# Fitting a minibinder to a DUF1311 protein

A tryptophan on one of the target's helices was the landmark of this binding site, lying within reach of both helices of a 63-residue minibinder. The target was a DUF1311 domain-containing protein from a Gammaproteobacteria bacterium.

Target sequence: MKYIFLTLILITSLSVSSAARWDDKGCGRIEAGVGQLIAASESMRGLSEGAGKDGDSGAEKELREMQLLFLESAGHWSTIYSTFCK

Starting binder: DLPKEIIEKRIKSTENLLKFVFNYLKKNPVISPKSRKKFIKEFKKLAGEVKETMEKVKELLSQ

This is the structural model for those sequences.
Amino acid sequence: MKYIFLTLILITSLSVSSAARWDDKGCGRIEAGVGQLIAASESMRGLSEGAGKDGDSGAEKELREMQLLFLESAGHWSTIYSTFCK
Amino acid sequence: DLPKEIIEKRIKSTENLLKFVFNYLKKNPVISPKSRKKFIKEFKKLAGEVKETMEKVKELLSQ
């Protein structure tokens, strides 16, 4: 199975490589998107800490959850980048 | 490799997260009005980039 899968990729890679490899402009867009998702997570962390300092533990928790979701999203986009751009 | 359906789901999940945070920031007084306006502008730009990337992904996957 794995050997056939790898062999198929190598033999027909020109066709499948077009589907599995994006151009420089698309790849740059995704890379910038990963950076912005990380920056969004840092903003949520800052807002969460501020809410906690103000005694709003509900907002603190909600903003921390948003931070984690942005980090998860950044990871997903980074995986897409690795798959199609490396 | 990642299946097309997974890729589309991940990008859509990012769009939904941006919409959720956008609504949250508009409705909650956790931040000052000036800071809230700046964050909303930044999230709109990011959402636009995600949408453009999604359209490019669909184009490349359909070849």

All structures were computer models, and all effects on binding were predicted from them rather than measured.

That tryptophan, Trp77, lay in a largely hydrophobic strip of the target, with Trp22 and Ile80 toward one end and Met44, Leu47, Met66 and Phe70 toward the other. Polar target residues, including Arg29, Gln36, Asp54 and Glu62, bordered it. At each step, a script made several mutations in the template, meaning the best binder so far. They were carried forward only if the variant ranked higher.

Step 1. Following Arg10 to Asn, Val57 to Trp and Leu60 to Phe, predicted affinity fell far below the template's. In the binder's first helix, position 10 traded the target's His76 for Trp77 and Ile80. In the second, Trp57 spread over target Trp22, Gly26 and Ile30, while Phe60 left Trp22. Binder Thr14 and Val50 stopped packing against target Trp77, perhaps displaced by the added bulk.

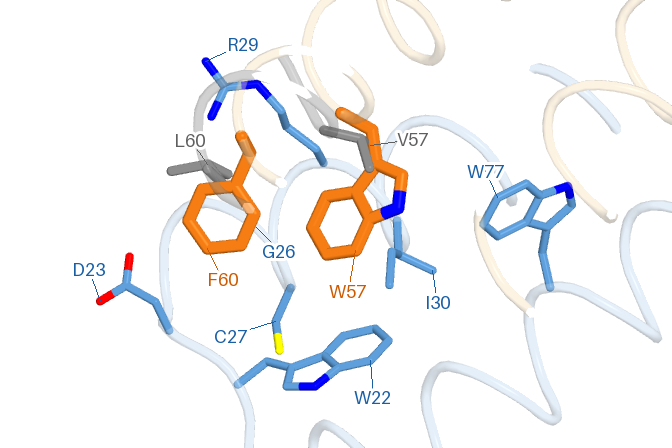
Val57 to Trp and Leu60 to Phe near target Trp22, Gly26 and Ile30, with old side chains in gray, new ones in orange and target residues in blue. Each close-up shows one of several predicted models, with close polar atoms joined by dashes; only those that persist from model to model count as bonds in the text.

Step 2. Phe43 to Leu, Thr53 to Gly and Leu60 to Phe were predicted to be detrimental to binding. From the second helix, Phe43 had covered the target's Ala40, Met44 and Phe70, whereas leucine only grazed Phe70. Glycine gave up threonine's packing against target Arg29 and Trp77. Phe60 reached target Phe84, apparently too little to repay those losses.

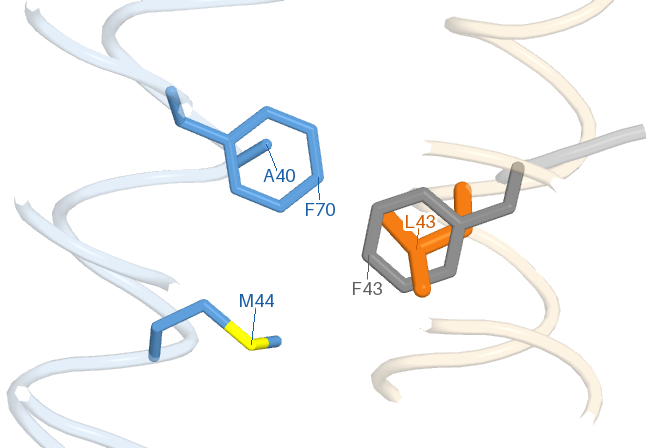
Phe43 to Leu beside target Ala40, Met44 and Phe70.

Step 3. With Leu2 to Phe, Leu25 to Met and Glu52 to Leu swapped in, the modelled binder bound much like the template, which stayed in place. Position 2 let go of target Thr79 and Ile80, and Leu52 still touched target Arg29 but could form no salt bridge. Met25 gained the target's Met44 and Leu47, which may have compensated.

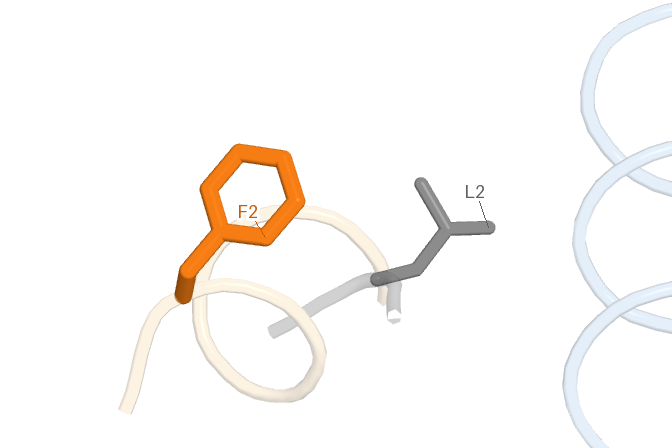
Leu2 to Phe, with no target residue close enough to draw.

Step 4. The variant with Val21 to Ala, Leu46 to Asp and Glu52 to Asp was expected to be far less able to bind. In the first helix, Ala21 kept target Phe70 but lost Met44 and Met66. Position 46 moved from target Gln36 to Ala39, placing a charge against a nonpolar residue. Asp52 lost the salt bridge to target Arg29, plausibly for lack of reach.

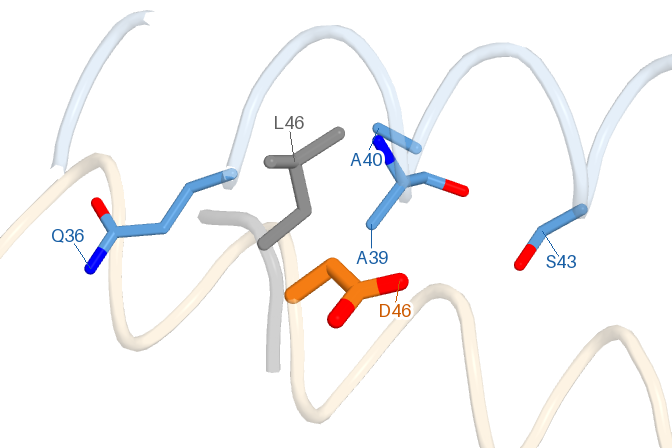
Leu46 to Asp near target Gln36, Ala39, Ala40 and Ser43.

Step 5. With Arg10 to Lys and Leu17 to Tyr, the computed interaction lost much of its strength. These first-helix positions had rested on the target's His76 and on its Leu69 and Phe70, respectively. Neither replacement held a steady contact, and the binder shifted. A larger, more polar tyrosine may have fitted leucine's hydrophobic spot poorly.

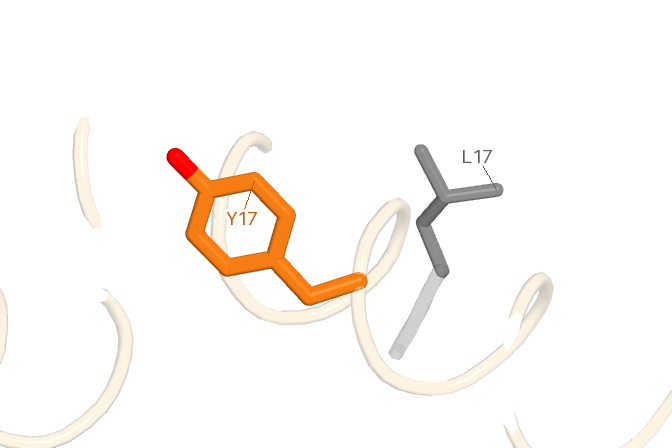
Leu17 to Tyr, with the old binder overlaid on the new pose and no target residue close enough to draw.

Step 6. Predicted affinity decreased after Leu2 to Arg and Thr14 to Arg. Thr14, midway along the first helix, had hydrogen-bonded to the target's Ser73 and Trp77. The long arginine bonded instead to the backbone of target Arg29, Arg2 found no lasting partner, and the binder sat differently. Threonine's short polar side chain probably helped set the original alignment.

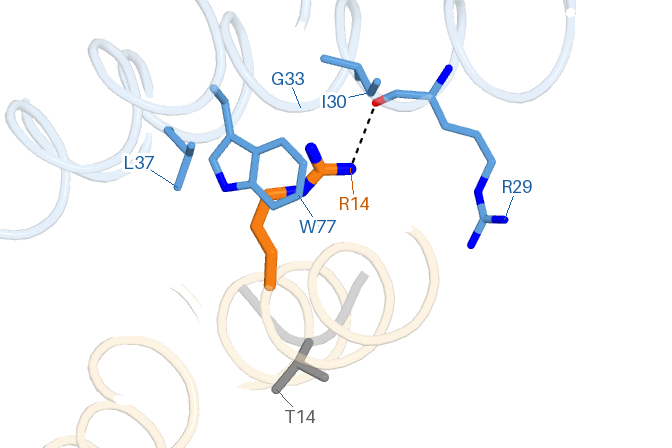
Thr14 to Arg among target Arg29, Gly33, Leu37 and Trp77.

Step 7. Leu2 to Ile and Leu46 to Ala were predicted to be highly detrimental. Leu2 had lain against target Thr79 and Ile80, and Leu46 against target Gln36. The variant could not be placed reliably, so there were no trustworthy new contacts to explain the drop.

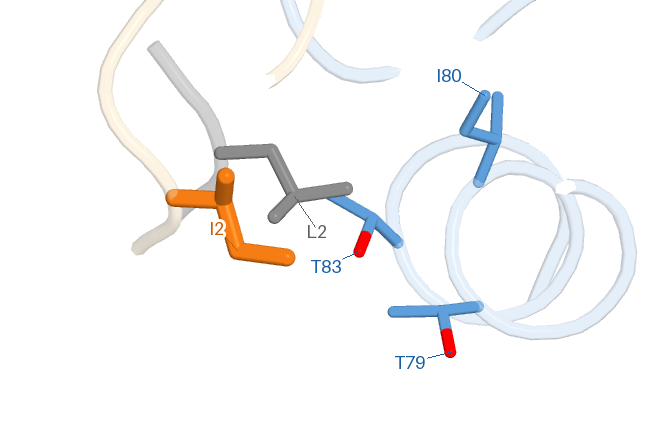
Leu2 to Ile, overlaid on the template's pose near target Thr79, Ile80 and Thr83.

Step 8. Swapping in Ser13 to Ala, Pro29 to Lys and Thr53 to Ser gave a weaker predicted binder. Binder positions 13, in the first helix, and 29, in the loop, had no stable target contact before or after. Ser53 kept target Trp77 but exchanged packing on target Arg29 for a hydrogen bond to its backbone. Threonine's extra methyl group may have mattered.

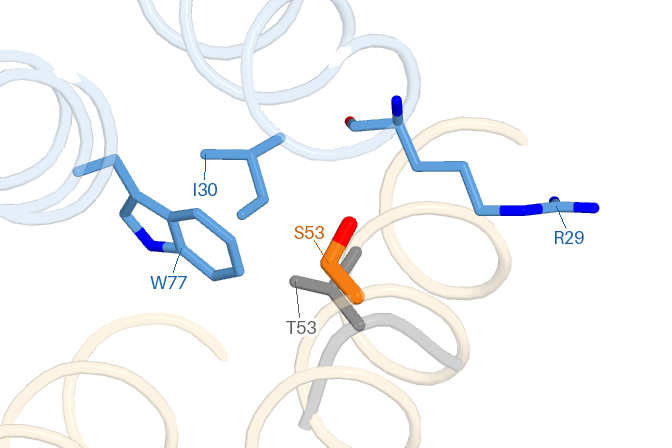
Thr53 to Ser beside target Arg29, Ile30 and Trp77.

Step 9. Val21 to Ile, Ile31 to Val and Glu49 to Asp were expected to leave the design far less able to bind. Val21 had nestled among target Met44, Met66 and Phe70, Ile31 had touched target Leu47, and Glu49 had hydrogen-bonded to target Gln36. Although each mutation was conservative, no dependable pose emerged, leaving the cause open.

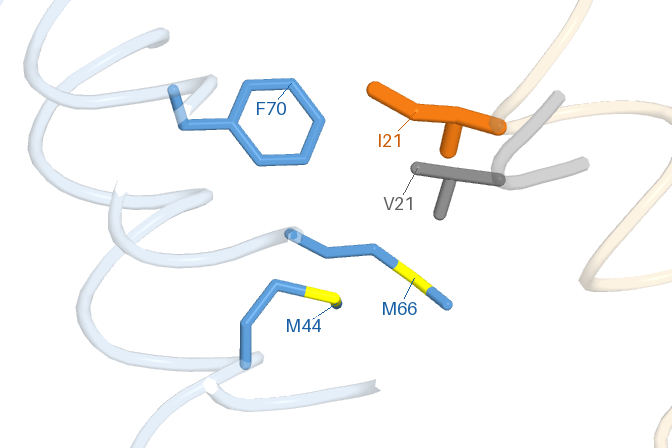
Val21 to Ile, overlaid on the template's pose near target Met44, Met66 and Phe70.

Step 10. With Ile7 to Leu, Lys45 to Ile and Val57 to Ile, the modelled interaction weakened greatly. Early in the first helix, Leu7 kept target Phe84, but both it and binder Leu2 lost target Ile80. Position 45 lost a faint contact with target Gln36. Ile57 added target Ile30 and Trp77, seemingly not enough to offset the looser first helix.

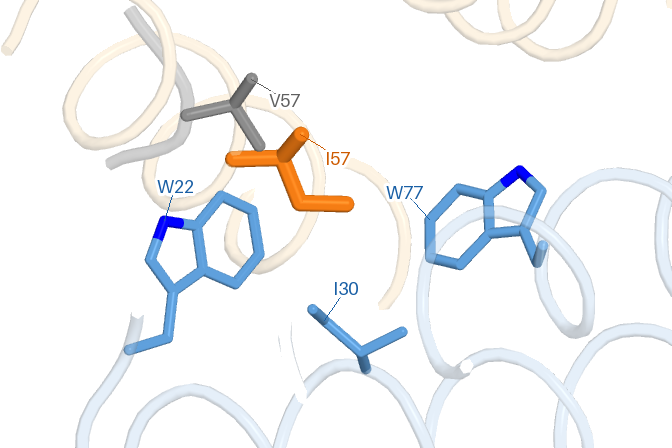
Val57 to Ile beside target Trp22, Ile30 and Trp77.

Step 11. Following Asn23 to Asp, Phe39 to Lys and Glu49 to Lys, predicted affinity dropped sharply. Binder position 23 stayed off the interface, Lys39 kept target Leu47 but lost Ser43, and Lys49 lacked the hydrogen bond to target Gln36. Binder Arg36 gained a salt bridge to target Asp54, while binder Glu52 lost its own to target Arg29. The losses along the second helix probably outweighed the gains.

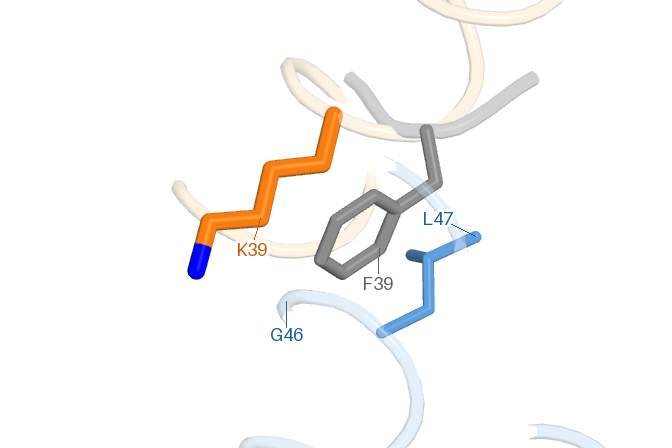
Phe39 to Lys near target Gly46 and Leu47.

Step 12. Pro29 to Lys, Glu49 to Pro and Thr53 to Ser were computed to be very harmful to binding. The binder's Lys29 again found no partner. Pro49 touched target Gln36 without glutamate's hydrogen bond, and Ser53 left target Trp77, bonding to the backbone of target Arg29 and Ile30. The milder loss in step 8, which shared the other mutations, pointed toward proline, a poor fit inside a helix.

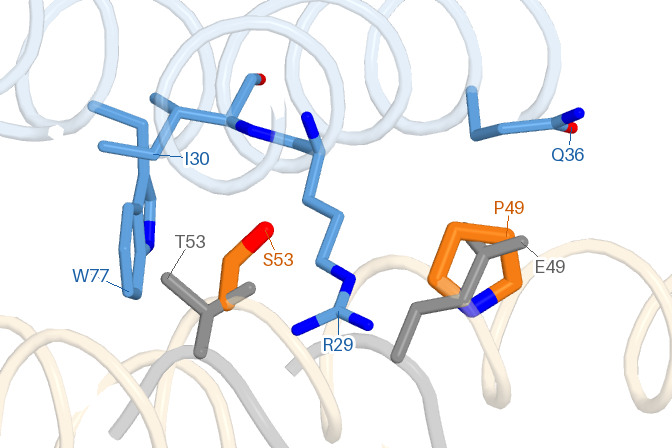
Thr53 to Ser and Glu49 to Pro near target Arg29, Ile30, Gln36 and Trp77.

Step 13. With Leu2 to Ser and Leu18 to Val, the design ended up with about the same predicted binding, so the starting binder remained the template. Ser2 lost target Thr79 and Ile80, and the shorter Val18 only brushed target Phe70. New packing by binder Ile7 against target Trp22 and Trp77 may have helped balance this.

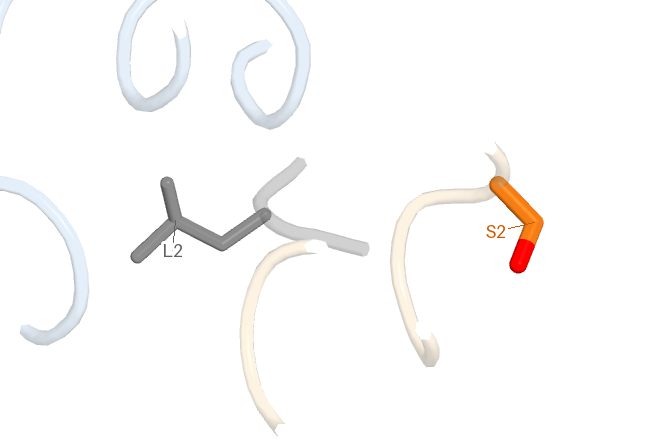
Leu2 to Ser, with no target residue near enough to show.

Step 14. The variant with Arg10 to Val, Pro33 to Lys and Phe39 to Asp was predicted to be better able to bind, and became the template. Val10 kept the target's His76 and added Trp77 and Ile80, a surface suited to a compact hydrophobic residue. Loop position 33, previously unengaged, formed a salt bridge with target Asp54. Asp39 only skimmed target Ser43 and Leu47, where phenylalanine had packed, and the binder shifted. Val10 and Lys33 were both plausible contributors, but neither was tested alone.

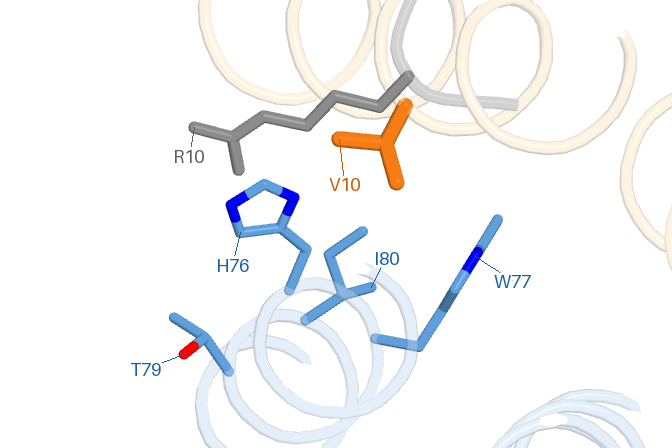
Arg10 to Val beside target His76, Trp77, Thr79 and Ile80.

Step 15. With Ile40 to Val, Lys56 to Tyr and Leu61 to Lys, the computed interaction was far weaker than the new template's. Val40 retained target Leu47. Tyr56 touched target Gly26 instead of Arg29, removing a close approach of like charges. However, Lys61 lost leucine's hold on target Trp22 and the pose shifted, suggesting that hydrophobic cover there mattered more than the relief of repulsion.

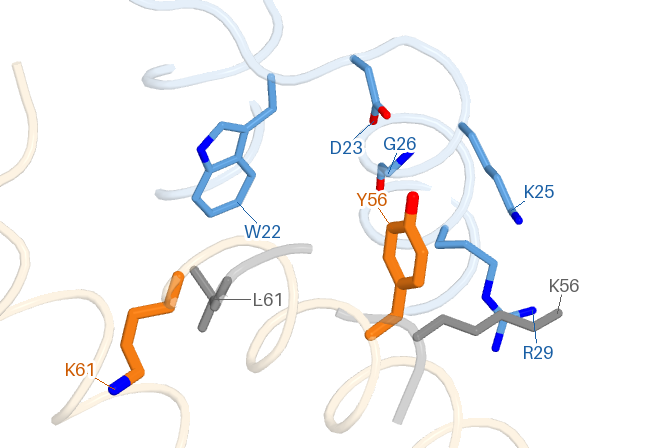
Lys56 to Tyr and Leu61 to Lys near target Trp22, Gly26 and Arg29.

Step 16. Predicted affinity fell steeply after Ile7 to Val and Leu46 to Asp. Ile7 had spanned the target's Trp22, Trp77 and Ile80, but valine reached only Trp22. Asp46 lost leucine's contact with target Ala39. Both binder helices thus gave up nonpolar packing, a likely reason for the decline.

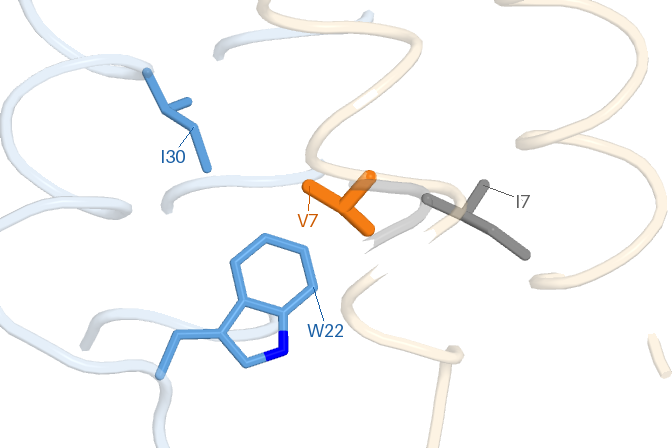
Ile7 to Val near target Trp22 and Ile30.

Step 17. Pro3 to Ser and Val10 to Trp were predicted to be strongly detrimental. Ser3 lost proline's contact with target Phe84. Trp10 met the same target residues as valine, His76, Trp77 and Ile80, but the binder adopted a different pose, possibly to make room for the large ring.

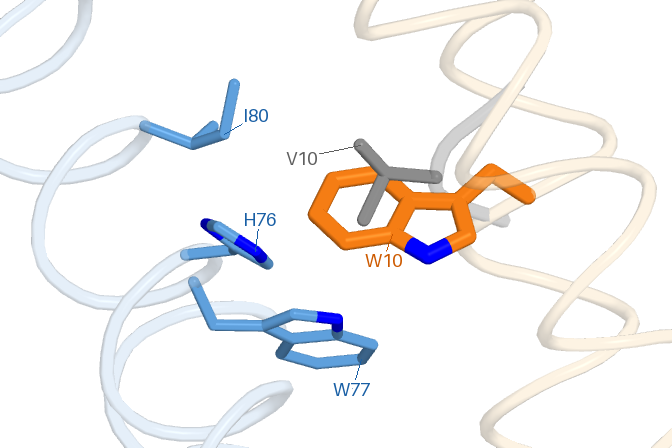
Val10 to Trp beside target His76, Trp77 and Ile80.

Step 18. Swapping in Ile7 to Val, Ile11 to Phe and Thr53 to Asn produced a much weaker binder in the model. Val7 again held only target Trp22, and Asn53 lost the hydrogen bond that threonine made to target Gln36 in this template. Phe11 kept target Trp77 and added Arg29 and Ile30, but the pose changed, perhaps because of its bulk.

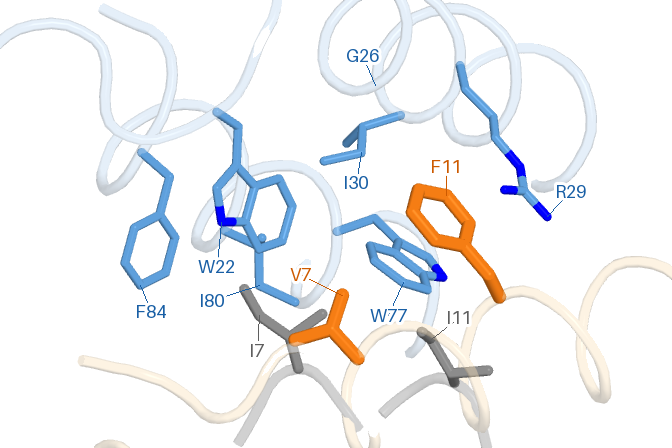
Ile7 to Val and Ile11 to Phe among target Trp22, Arg29, Ile30, Trp77 and Ile80.

Step 19. Ser32 to Phe and Leu60 to Ile were expected to leave the design better able to bind, and both were kept. In the loop, where serine had no steady partner, Phe32 settled against the target's hydrophobic Leu47 and Leu63. Leu60 had scarcely reached target Gly26, whereas Ile60 lay against target Trp22, Asp23, Lys25 and Gly26. Added packing at either end of the site, or both, could explain the gain.

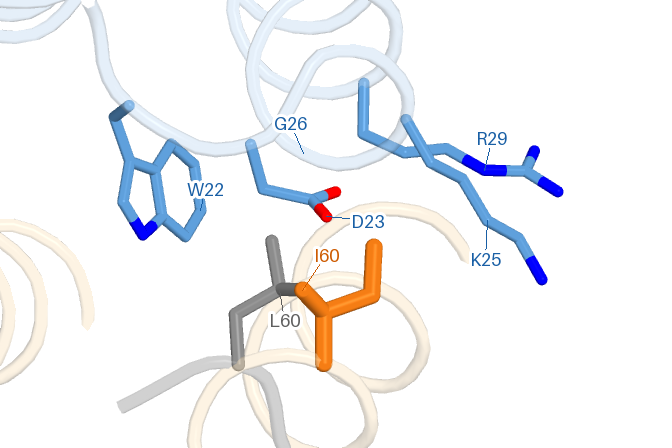
Leu60 to Ile near target Trp22, Asp23, Lys25 and Gly26.

The best design overall came from step 19. It carried Arg10 to Val, Ser32 to Phe, Pro33 to Lys, Phe39 to Asp and Leu60 to Ile. Its predicted binding was far better than the starting binder's, and its interface was modelled with confidence.

Final binder: DLPKEIIEKVIKSTENLLKFVFNYLKKNPVIFKKSRKKDIKEFKKLAGEVKETMEKVKEILSQ

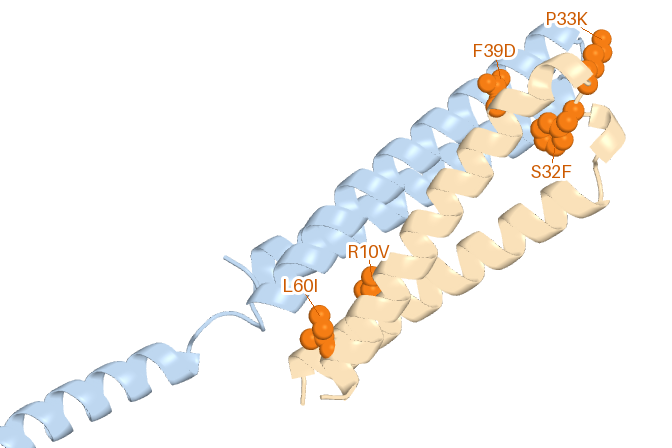
The whole final complex, with the target in pale blue, the binder in pale orange and side chains that differ from the start as orange spheres.

The predictions favored closely fitted hydrophobic side chains along the binder's first helix. Ile7 and a compact Val10 together covered the target's Trp22, Trp77 and Ile80, while Leu17 and Val21 joined the second helix's Phe43 around target Phe70. The favored design also filled both ends of the site, with an aromatic Phe32 against target Leu47 and Leu63, and aliphatic Ile60 and Leu61 against target Trp22.

Its polar residues had specific partners. Binder Thr14 hydrogen-bonded to target Ser73 and Trp77, Tyr24 to target Glu62, and Thr53 to target Gln36, while the positive Lys33 paired with target Asp54. Binder position 2 appeared able to give up its contacts at little cost.

Because mutations always came in groups, the warnings remained inferences. In the binder, the predictions favored avoiding large aromatics at positions 10, 11, 17 and 57, arginine at 14, lysine at 61, and smaller side chains at 43 and 46. They also favored keeping Ile7, Val21, Glu49 and Thr53, since every variant that replaced one of them, even with a close chemical relative, was predicted to bind more weakly.